Interviewer: What surface of the target does this binder cover?

Designer: Mostly a stretch near the N-terminus of an L-PSP family endoribonuclease, where prolines and other nonpolar residues lie among aspartates, along with the end of a nearby helix.

Interviewer: The target sequence is: MANHDLDFTPDLDPDSISSDVIGFNGILVSTQIPVRADGSLELGDITVQSECTLQALKVALERAGSSMDRVMHLTIYLTDMAERAAFNEVYKRFFAKPWPVRAAVGVASLAVEGMRVEVTAMAAKG

The starting minibinder, 93 residues long, is: SDAEDAAAASVAAQALEVAREVAEELREEARRRGGRPARPRWVSLEIYDPESDETFSVTMVIVVAPNGTAYYGIKVRTRSGRVRRFRYEEDAR

This is the structural model for those sequences.
Amino acid sequence: MANHDLDFTPDLDPDSISSDVIGFNGILVSTQIPVRADGSLELGDITVQSECTLQALKVALERAGSSMDRVMHLTIYLTDMAERAAFNEVYKRFFAKPWPVRAAVGVASLAVEGMRVEVTAMAAKG
Amino acid sequence: SDAEDAAAASVAAQALEVAREVAEELREEARRRGGRPARPRWVSLEIYDPESDETFSVTMVIVVAPNGTAYYGIKVRTRSGRVRRFRYEEDAR
């Protein structure tokens, strides 16, 4: 990735082939999976995975100079759409009015076996 | 092994001291930039562990957020080729 003219925060794994957050012209993008602060994956039920993923997003945005209340759009990938209500209960603990624009999408699988949720966010830089 | 794990942890602690110096450099650079965060730094170095008589390859990334909090991602590669990863977070104050 050419990093001239972009603001970015790298993944804290030096081997990662993705950035934690990328920003341009005051807009940040970030994709998060259920990763704990120590870098390990949370592979429990949808509730703990959702908490872990949204906490990771919160931390990533804050490192990049933003915050959860500046999220404009959230795309939510779920491996089981029956679990959407449980995700929403966690989501309401991390967001408030005015709500971000949302899309919730069912997918056959995510990159790591056992992963139930992944999110992509667009946020305004603080 | 337990010995290999202990050596990697000792090496990570030594690398963290280097990372802290880098974080201070990034904070100083941010002050010169009117408070805008400095760009993240990737650092590669080798660290000798006298107990195992082995030199470890270390790669790390250092980020200082706008509020001054430092984040460190440290990768240690052992002699066997195993990779151990360590993450640290330190507030400015």

How do they meet?

Designer: The binder lays a sheet and its loops against target Phe8, Pro10, Leu12, Pro14 and Arg63, while its basic side chains pair with target Asp11, Asp13 and Asp15. Every structure here, and every gain or loss in binding, is a computed prediction that no measurement has confirmed.

Interviewer: Each trial makes a replacement in the incumbent, the best binder so far. What does Arg85Asn do?

Designer: It is predicted to bind more tightly and becomes the incumbent. Arg85, on the fourth strand, forms salt bridges with target Asp13 and Asp15, whereas asparagine has no lasting contact. However, binder Lys75 now pairs with Asp13, binder Arg77 with Asp15, and binder Trp42 reaches target Pro14. The neighbors may serve those acids better with less positive charge crowding them.

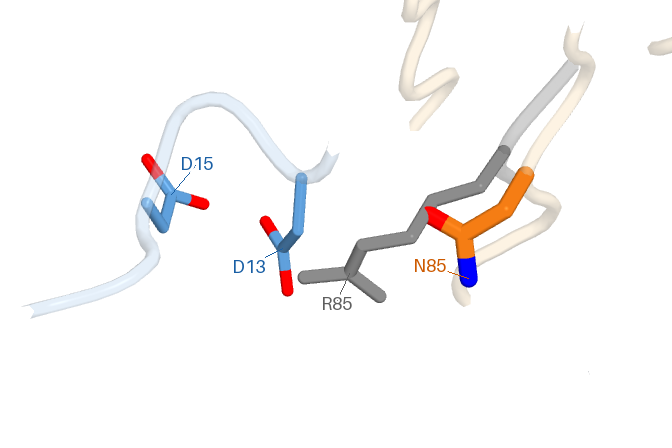
Arg85Asn, with the old side chain gray, the new one orange, and target Asp13 and Asp15 blue. Dashes in these pictures mark polar contacts in a single prediction; the description keeps to bonds found in a majority of the models.

Interviewer: What about Arg39Ile, in a loop?

Designer: It scores level with the incumbent, so Arg39 stays. In this model the arginine only grazes target His4 and Asp5, and isoleucine holds no contact. Those glancing touches seem to matter little.

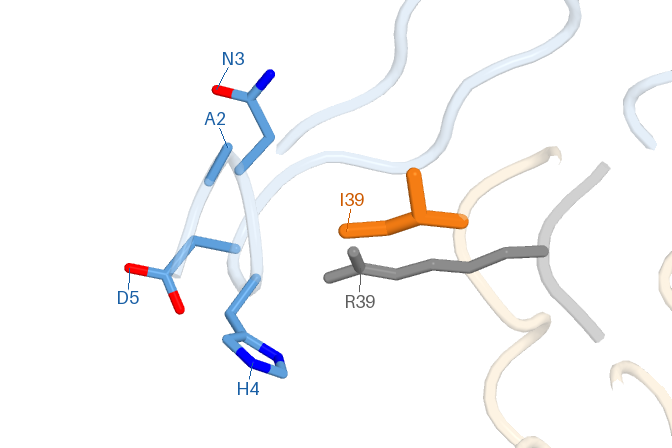
Arg39Ile with target Asn3, His4 and Asp5.

Interviewer: And Gly73Val, on the third strand?

Designer: The calculation strongly disfavors it. Glycine lies just within reach of target Leu12 and Pro14, and with valine no reliable complex emerges. A branched side chain may take up room the target needs.

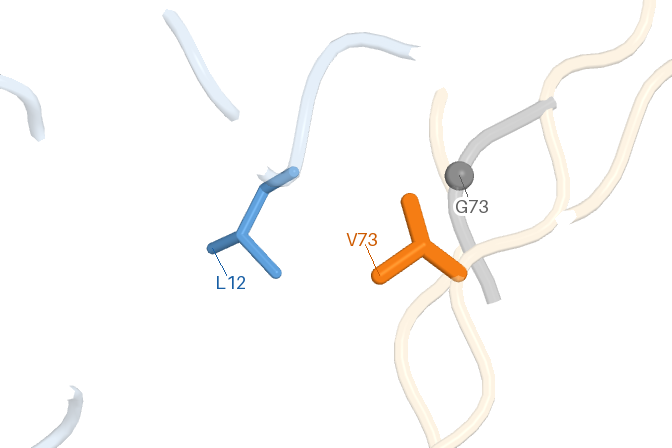
Gly73Val beside target Leu12.

Interviewer: How does Arg87Tyr fare?

Designer: It is inferior by the score and is dropped. Arg87, on the fourth strand, rests against target Leu12 and Asp38, while the variant's placement is uncertain. A flexible, positive side chain plausibly suits this partly acidic spot better than a rigid, neutral ring.

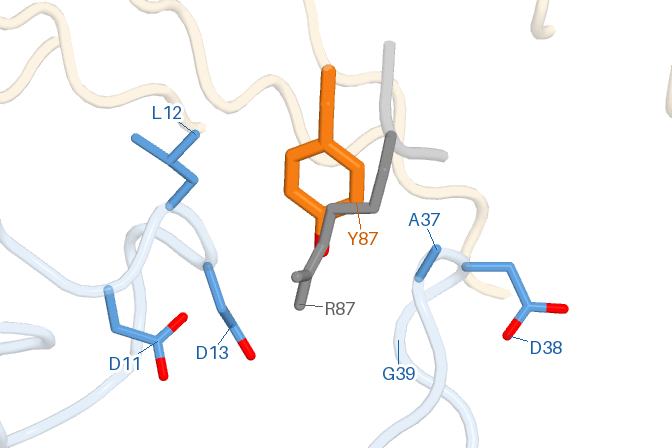
Arg87Tyr with target Asp11, Leu12, Ala37 and Asp38.

Interviewer: What happens with Lys75Tyr?

Designer: It is predicted to bind far worse, so lysine remains. From the third strand, Lys75 makes salt bridges to target Asp13 and Asp15 and leans on Pro14 between them. The variant has no dependable bound arrangement, perhaps because tyrosine cannot supply that charge.

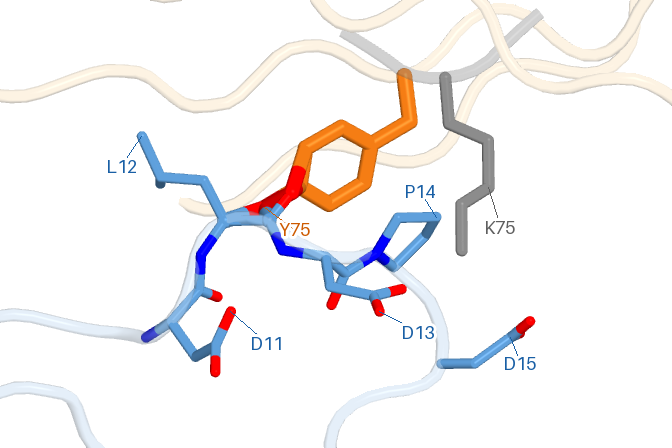
Lys75Tyr with target Asp13, Pro14 and Asp15.

Interviewer: And Val61Ala, on the second strand?

Designer: That scores below the incumbent and is set aside. Valine nestles among target Pro10, Leu12 and Pro14. The alanine variant cannot be placed with confidence, but a lone methyl group probably leaves this nonpolar patch underfilled.

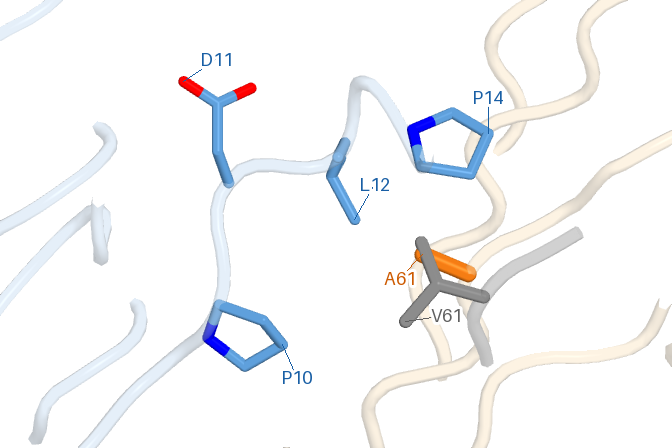
Val61Ala among target Pro10, Leu12 and Pro14.

Interviewer: What does Ala65Gln bring?

Designer: The calculation has no real preference, and alanine stays. Ala65, on the second strand, skims target Arg63. Glutamine lies against that residue and hydrogen bonds to its backbone, but the cost of immobilizing and desolvating a polar side chain may cancel the gain.

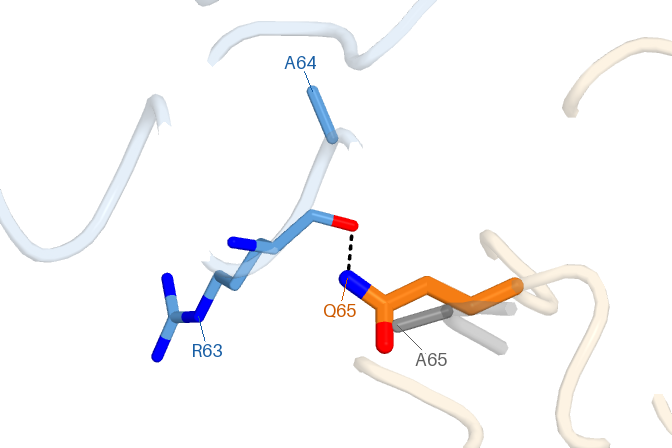
Ala65Gln with target Arg63 and Ala64.

Interviewer: How about Gly73His?

Designer: It scores far below the incumbent. Glycine's close approach to target Leu12 and Pro14 gives way to an unresolved binding mode. Histidine is more polar than valine yet also fares badly, which suggests that bulk is the difficulty.

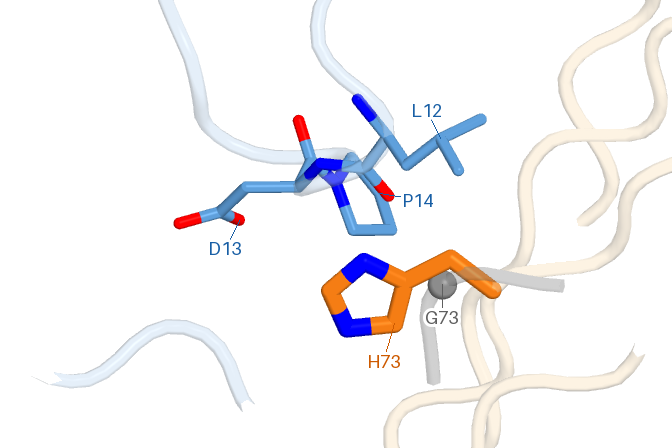
Gly73His with target Leu12, Asp13 and Pro14.

Interviewer: And Val61Tyr?

Designer: It is predicted to bind much more weakly, so Val61 is retained. No trustworthy fit replaces valine's contacts with target Pro10, Leu12 and Pro14. Taken with the alanine result, this suggests a space sized for a modest nonpolar group, which tyrosine would overfill.

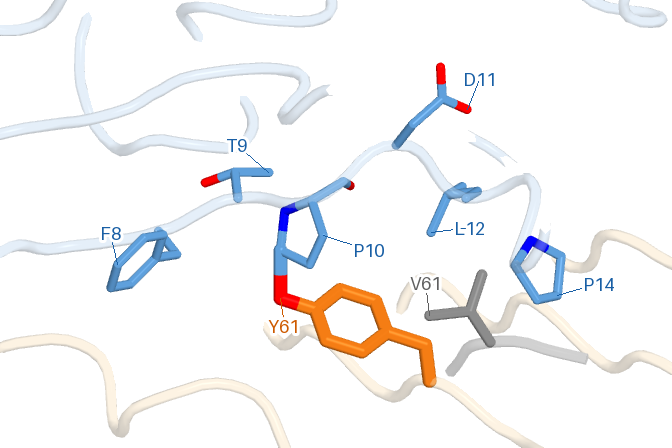
Val61Tyr with target Phe8, Pro10, Leu12 and Pro14.

Interviewer: What comes of Asp49Ser, on the first strand?

Designer: It ties by the score, leaving the incumbent in place. Neither residue keeps in touch with the target. Removing a negative charge might seem helpful against an acidic surface, but at this position no benefit shows.

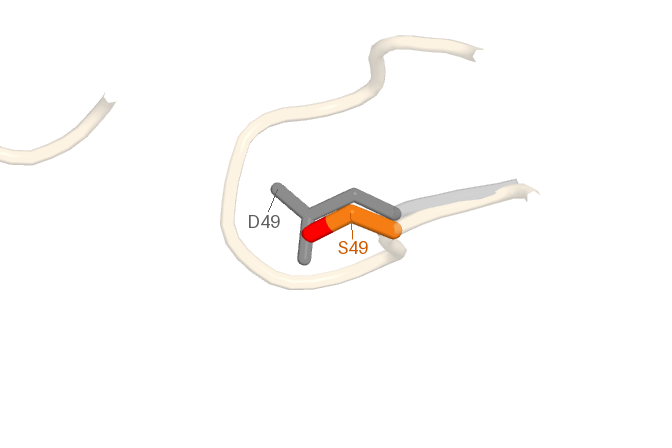
Asp49Ser, with no target residue near enough to draw.

Interviewer: And Ala92Pro?

Designer: Predicted binding is essentially unchanged, and the replacement is not kept. Both residues sit clear of the target in the binder's terminal loop, which apparently tolerates proline's restricted backbone.

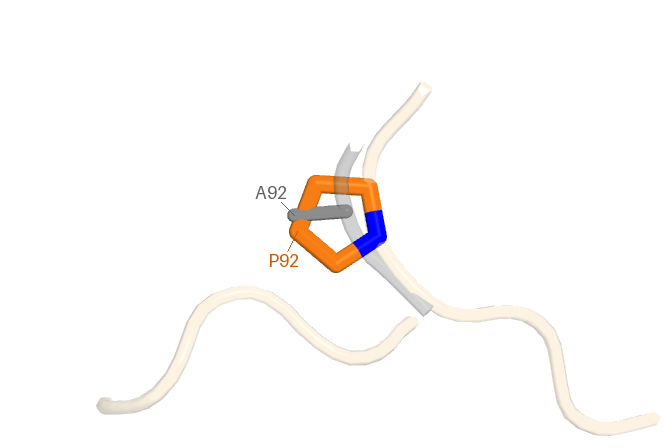
Ala92Pro, with the old binder laid onto the new pose and no target residue in range.

Interviewer: What does Gly73Met do?

Designer: It is far inferior by the score. Where glycine brushes target Leu12 and Pro14, methionine yields no convincing complex. Even a flexible, nonpolar side chain seems hard to accommodate, and Gly73 stays.

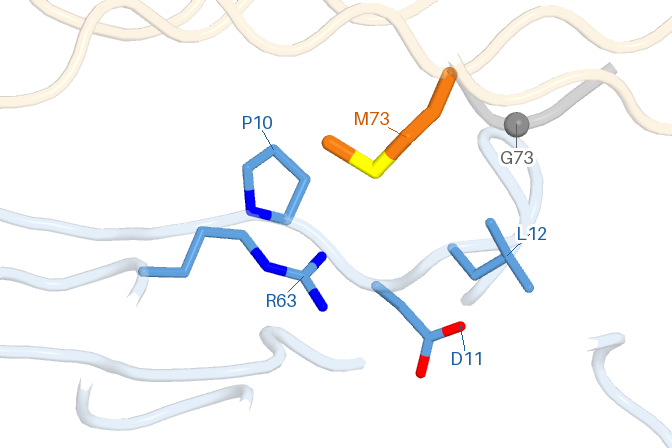
Gly73Met with target Pro10, Asp11, Leu12 and Arg63.

Interviewer: How about Ser10Ala, in the binder's first helix?

Designer: The two score about alike, so serine remains. Alanine generally suits helices, but neither residue engages the target, and any help to the fold goes unseen in the outcome.

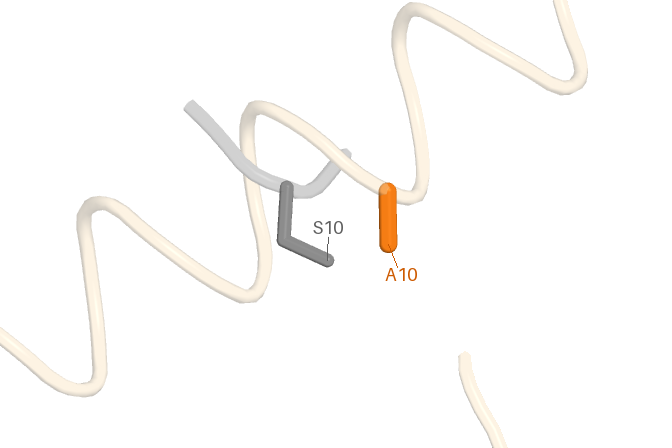
Ser10Ala, with no target residue close enough to show.

Interviewer: And Tyr71Lys?

Designer: It is heavily disfavored by the calculation and discarded. Tyr71, on the third strand, lies against target Leu12 and Arg63, while the lysine variant finds no assured position. Likely reasons are the loss of the broad ring and a new positive charge beside the target's arginine.

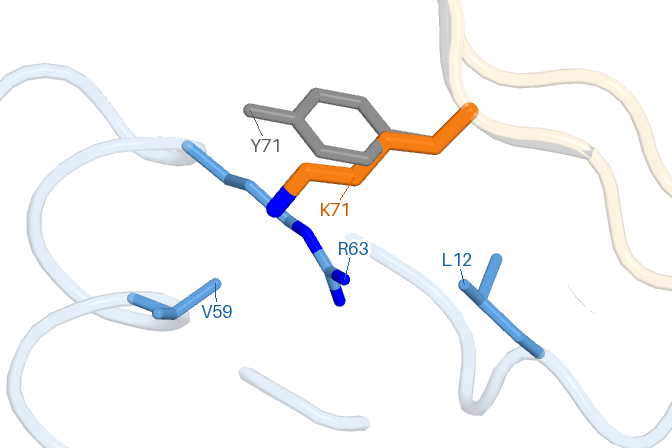
Tyr71Lys laid onto the earlier design's pose, with target Leu12, Val59 and Arg63.

Interviewer: What about Tyr88Phe, on the fourth strand?

Designer: It is predicted to bind about as well, and the incumbent stands. Neither ring has a persistent target contact. Binder Pro66 picks up contacts with target Ala64 and Gly65, but they bring no evident advantage.

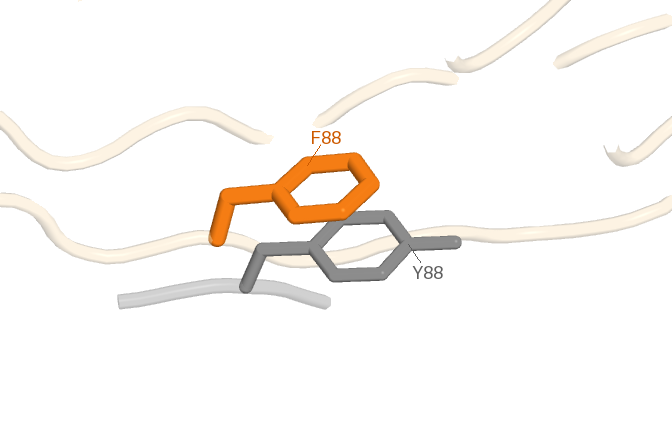
Tyr88Phe, with no target residue within drawing distance.

Interviewer: And Thr59Ile, on the second strand?

Designer: The score hardly separates them, so threonine is kept. Both side chains branch near the backbone and both touch target Pro14. That shared shape may be enough, with or without a hydroxyl.

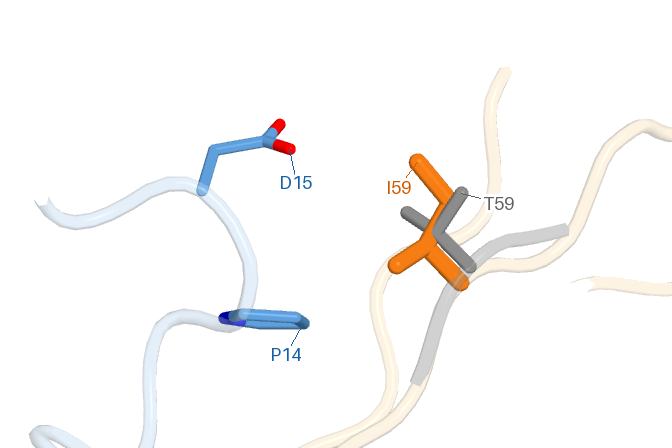
Thr59Ile with target Pro14 and Asp15.

Interviewer: How does Val63Phe fare?

Designer: It is far superior by the score and becomes the incumbent, carrying Asn85 with it. Valine, on the second strand, reaches only target Pro10, whereas phenylalanine spans target Thr9, Pro10 and Arg63. The ring appears to fill space between the target's N-terminal stretch and its helix, and aromatic faces suit both proline and arginine. Elsewhere, binder Arg36 gains a hydrogen bond to the backbone of target Asp5, and binder Pro66 meets target Ala64, which may also help.

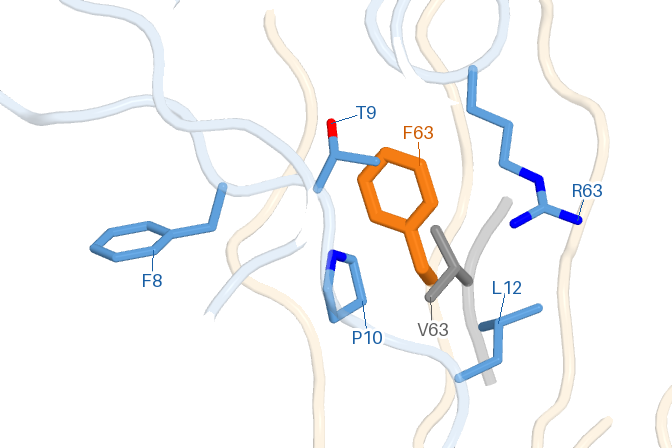
Val63Phe with target Thr9, Pro10, Leu12 and Arg63.

Interviewer: What happens with Ala65Ile?

Designer: It is predicted to bind worse than the incumbent and is not adopted. Isoleucine presses on target Arg63, which alanine scarcely reaches, and binder Phe63 gains contact with target Leu12. But binder Tyr71 loses Leu12, and binder Pro66 loses target Ala64, so the branched side chain may unsettle its neighbors. Glutamine is neutral here, though alongside Val63, so either shape or context could explain the difference.

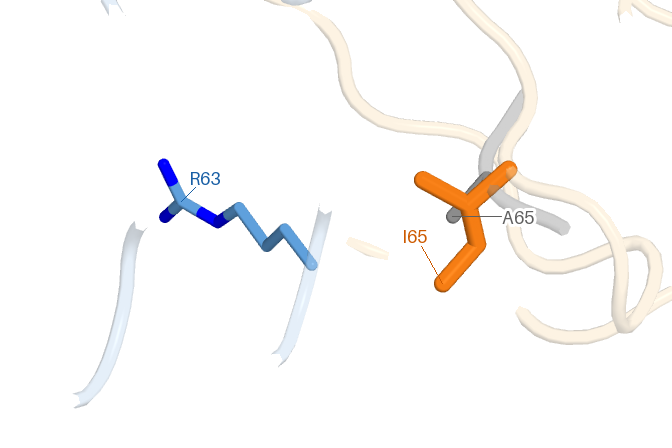
Ala65Ile beside target Arg63.

Interviewer: And Gly73Tyr?

Designer: The calculation disfavors it by a wide margin. In place of glycine's faint touch on target Leu12 and Pro14, tyrosine lies against target Asp11 and Leu12 and hydrogen bonds to target Arg63. Binder Arg39 and Arg87 also gain hydrogen bonds to the backbones of target Asn3 and Asp38, respectively. Yet binder Val61 and Tyr71 both lose Leu12. As with the other replacements here, bulk seems to spoil the close fit, and the added bonds do not compensate.

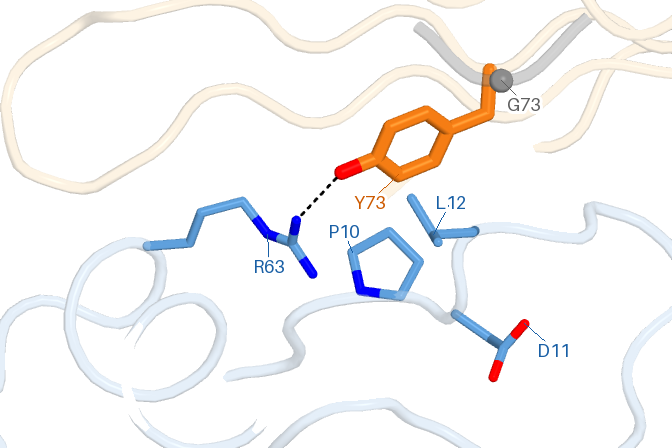
Gly73Tyr with target Pro10, Asp11, Leu12 and Arg63.

Interviewer: Which design is best overall?

Designer: The one carrying Arg85Asn and Val63Phe. It is predicted to bind far better than the starting design, and its interface is modelled with confidence.

Its sequence is: SDAEDAAAASVAAQALEVAREVAEELREEARRRGGRPARPRWVSLEIYDPESDETFSVTMVIFVAPNGTAYYGIKVRTRSGRVRNFRYEEDAR

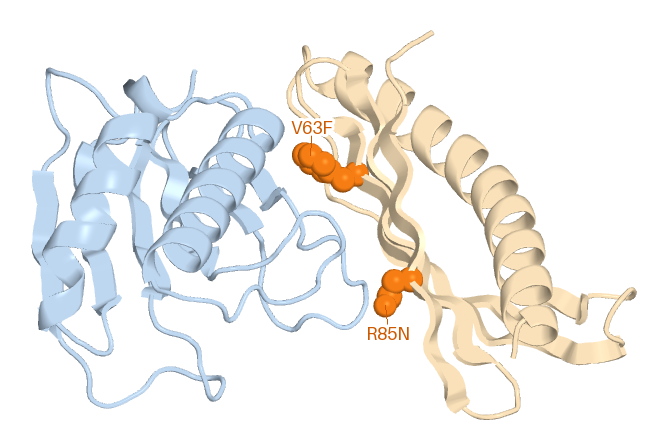
The final complex, with the target pale blue, the binder pale orange, and the side chains from Arg85Asn and Val63Phe as orange spheres.

Interviewer: So what does this target want from a binder?

Designer: The predictions favor a sheet closely fitted to target Pro10, Leu12 and Pro14. On the binder, that means a compact valine at 61, a phenylalanine at 63 reaching from target Pro10 to target Arg63, and a tyrosine at 71 covering target Leu12. Binder Pro40 and Trp42 extend this nonpolar surface, though no trial tests them.

Around it, they favor well-placed positive side chains: binder Lys75 between target Asp13 and Asp15, and binder Arg87 beside target Leu12. At binder position 85, asparagine is preferred to another arginine.

They disfavor shrinking binder Val61 or greatly enlarging it, putting tyrosine at 75 or 87, lysine at 71, or isoleucine at 65 beside Phe63. The replacements away from the interface make little difference. Most consistently, the predictions favor glycine at binder position 73, where having no side chain appears to let the neighboring residues reach the target.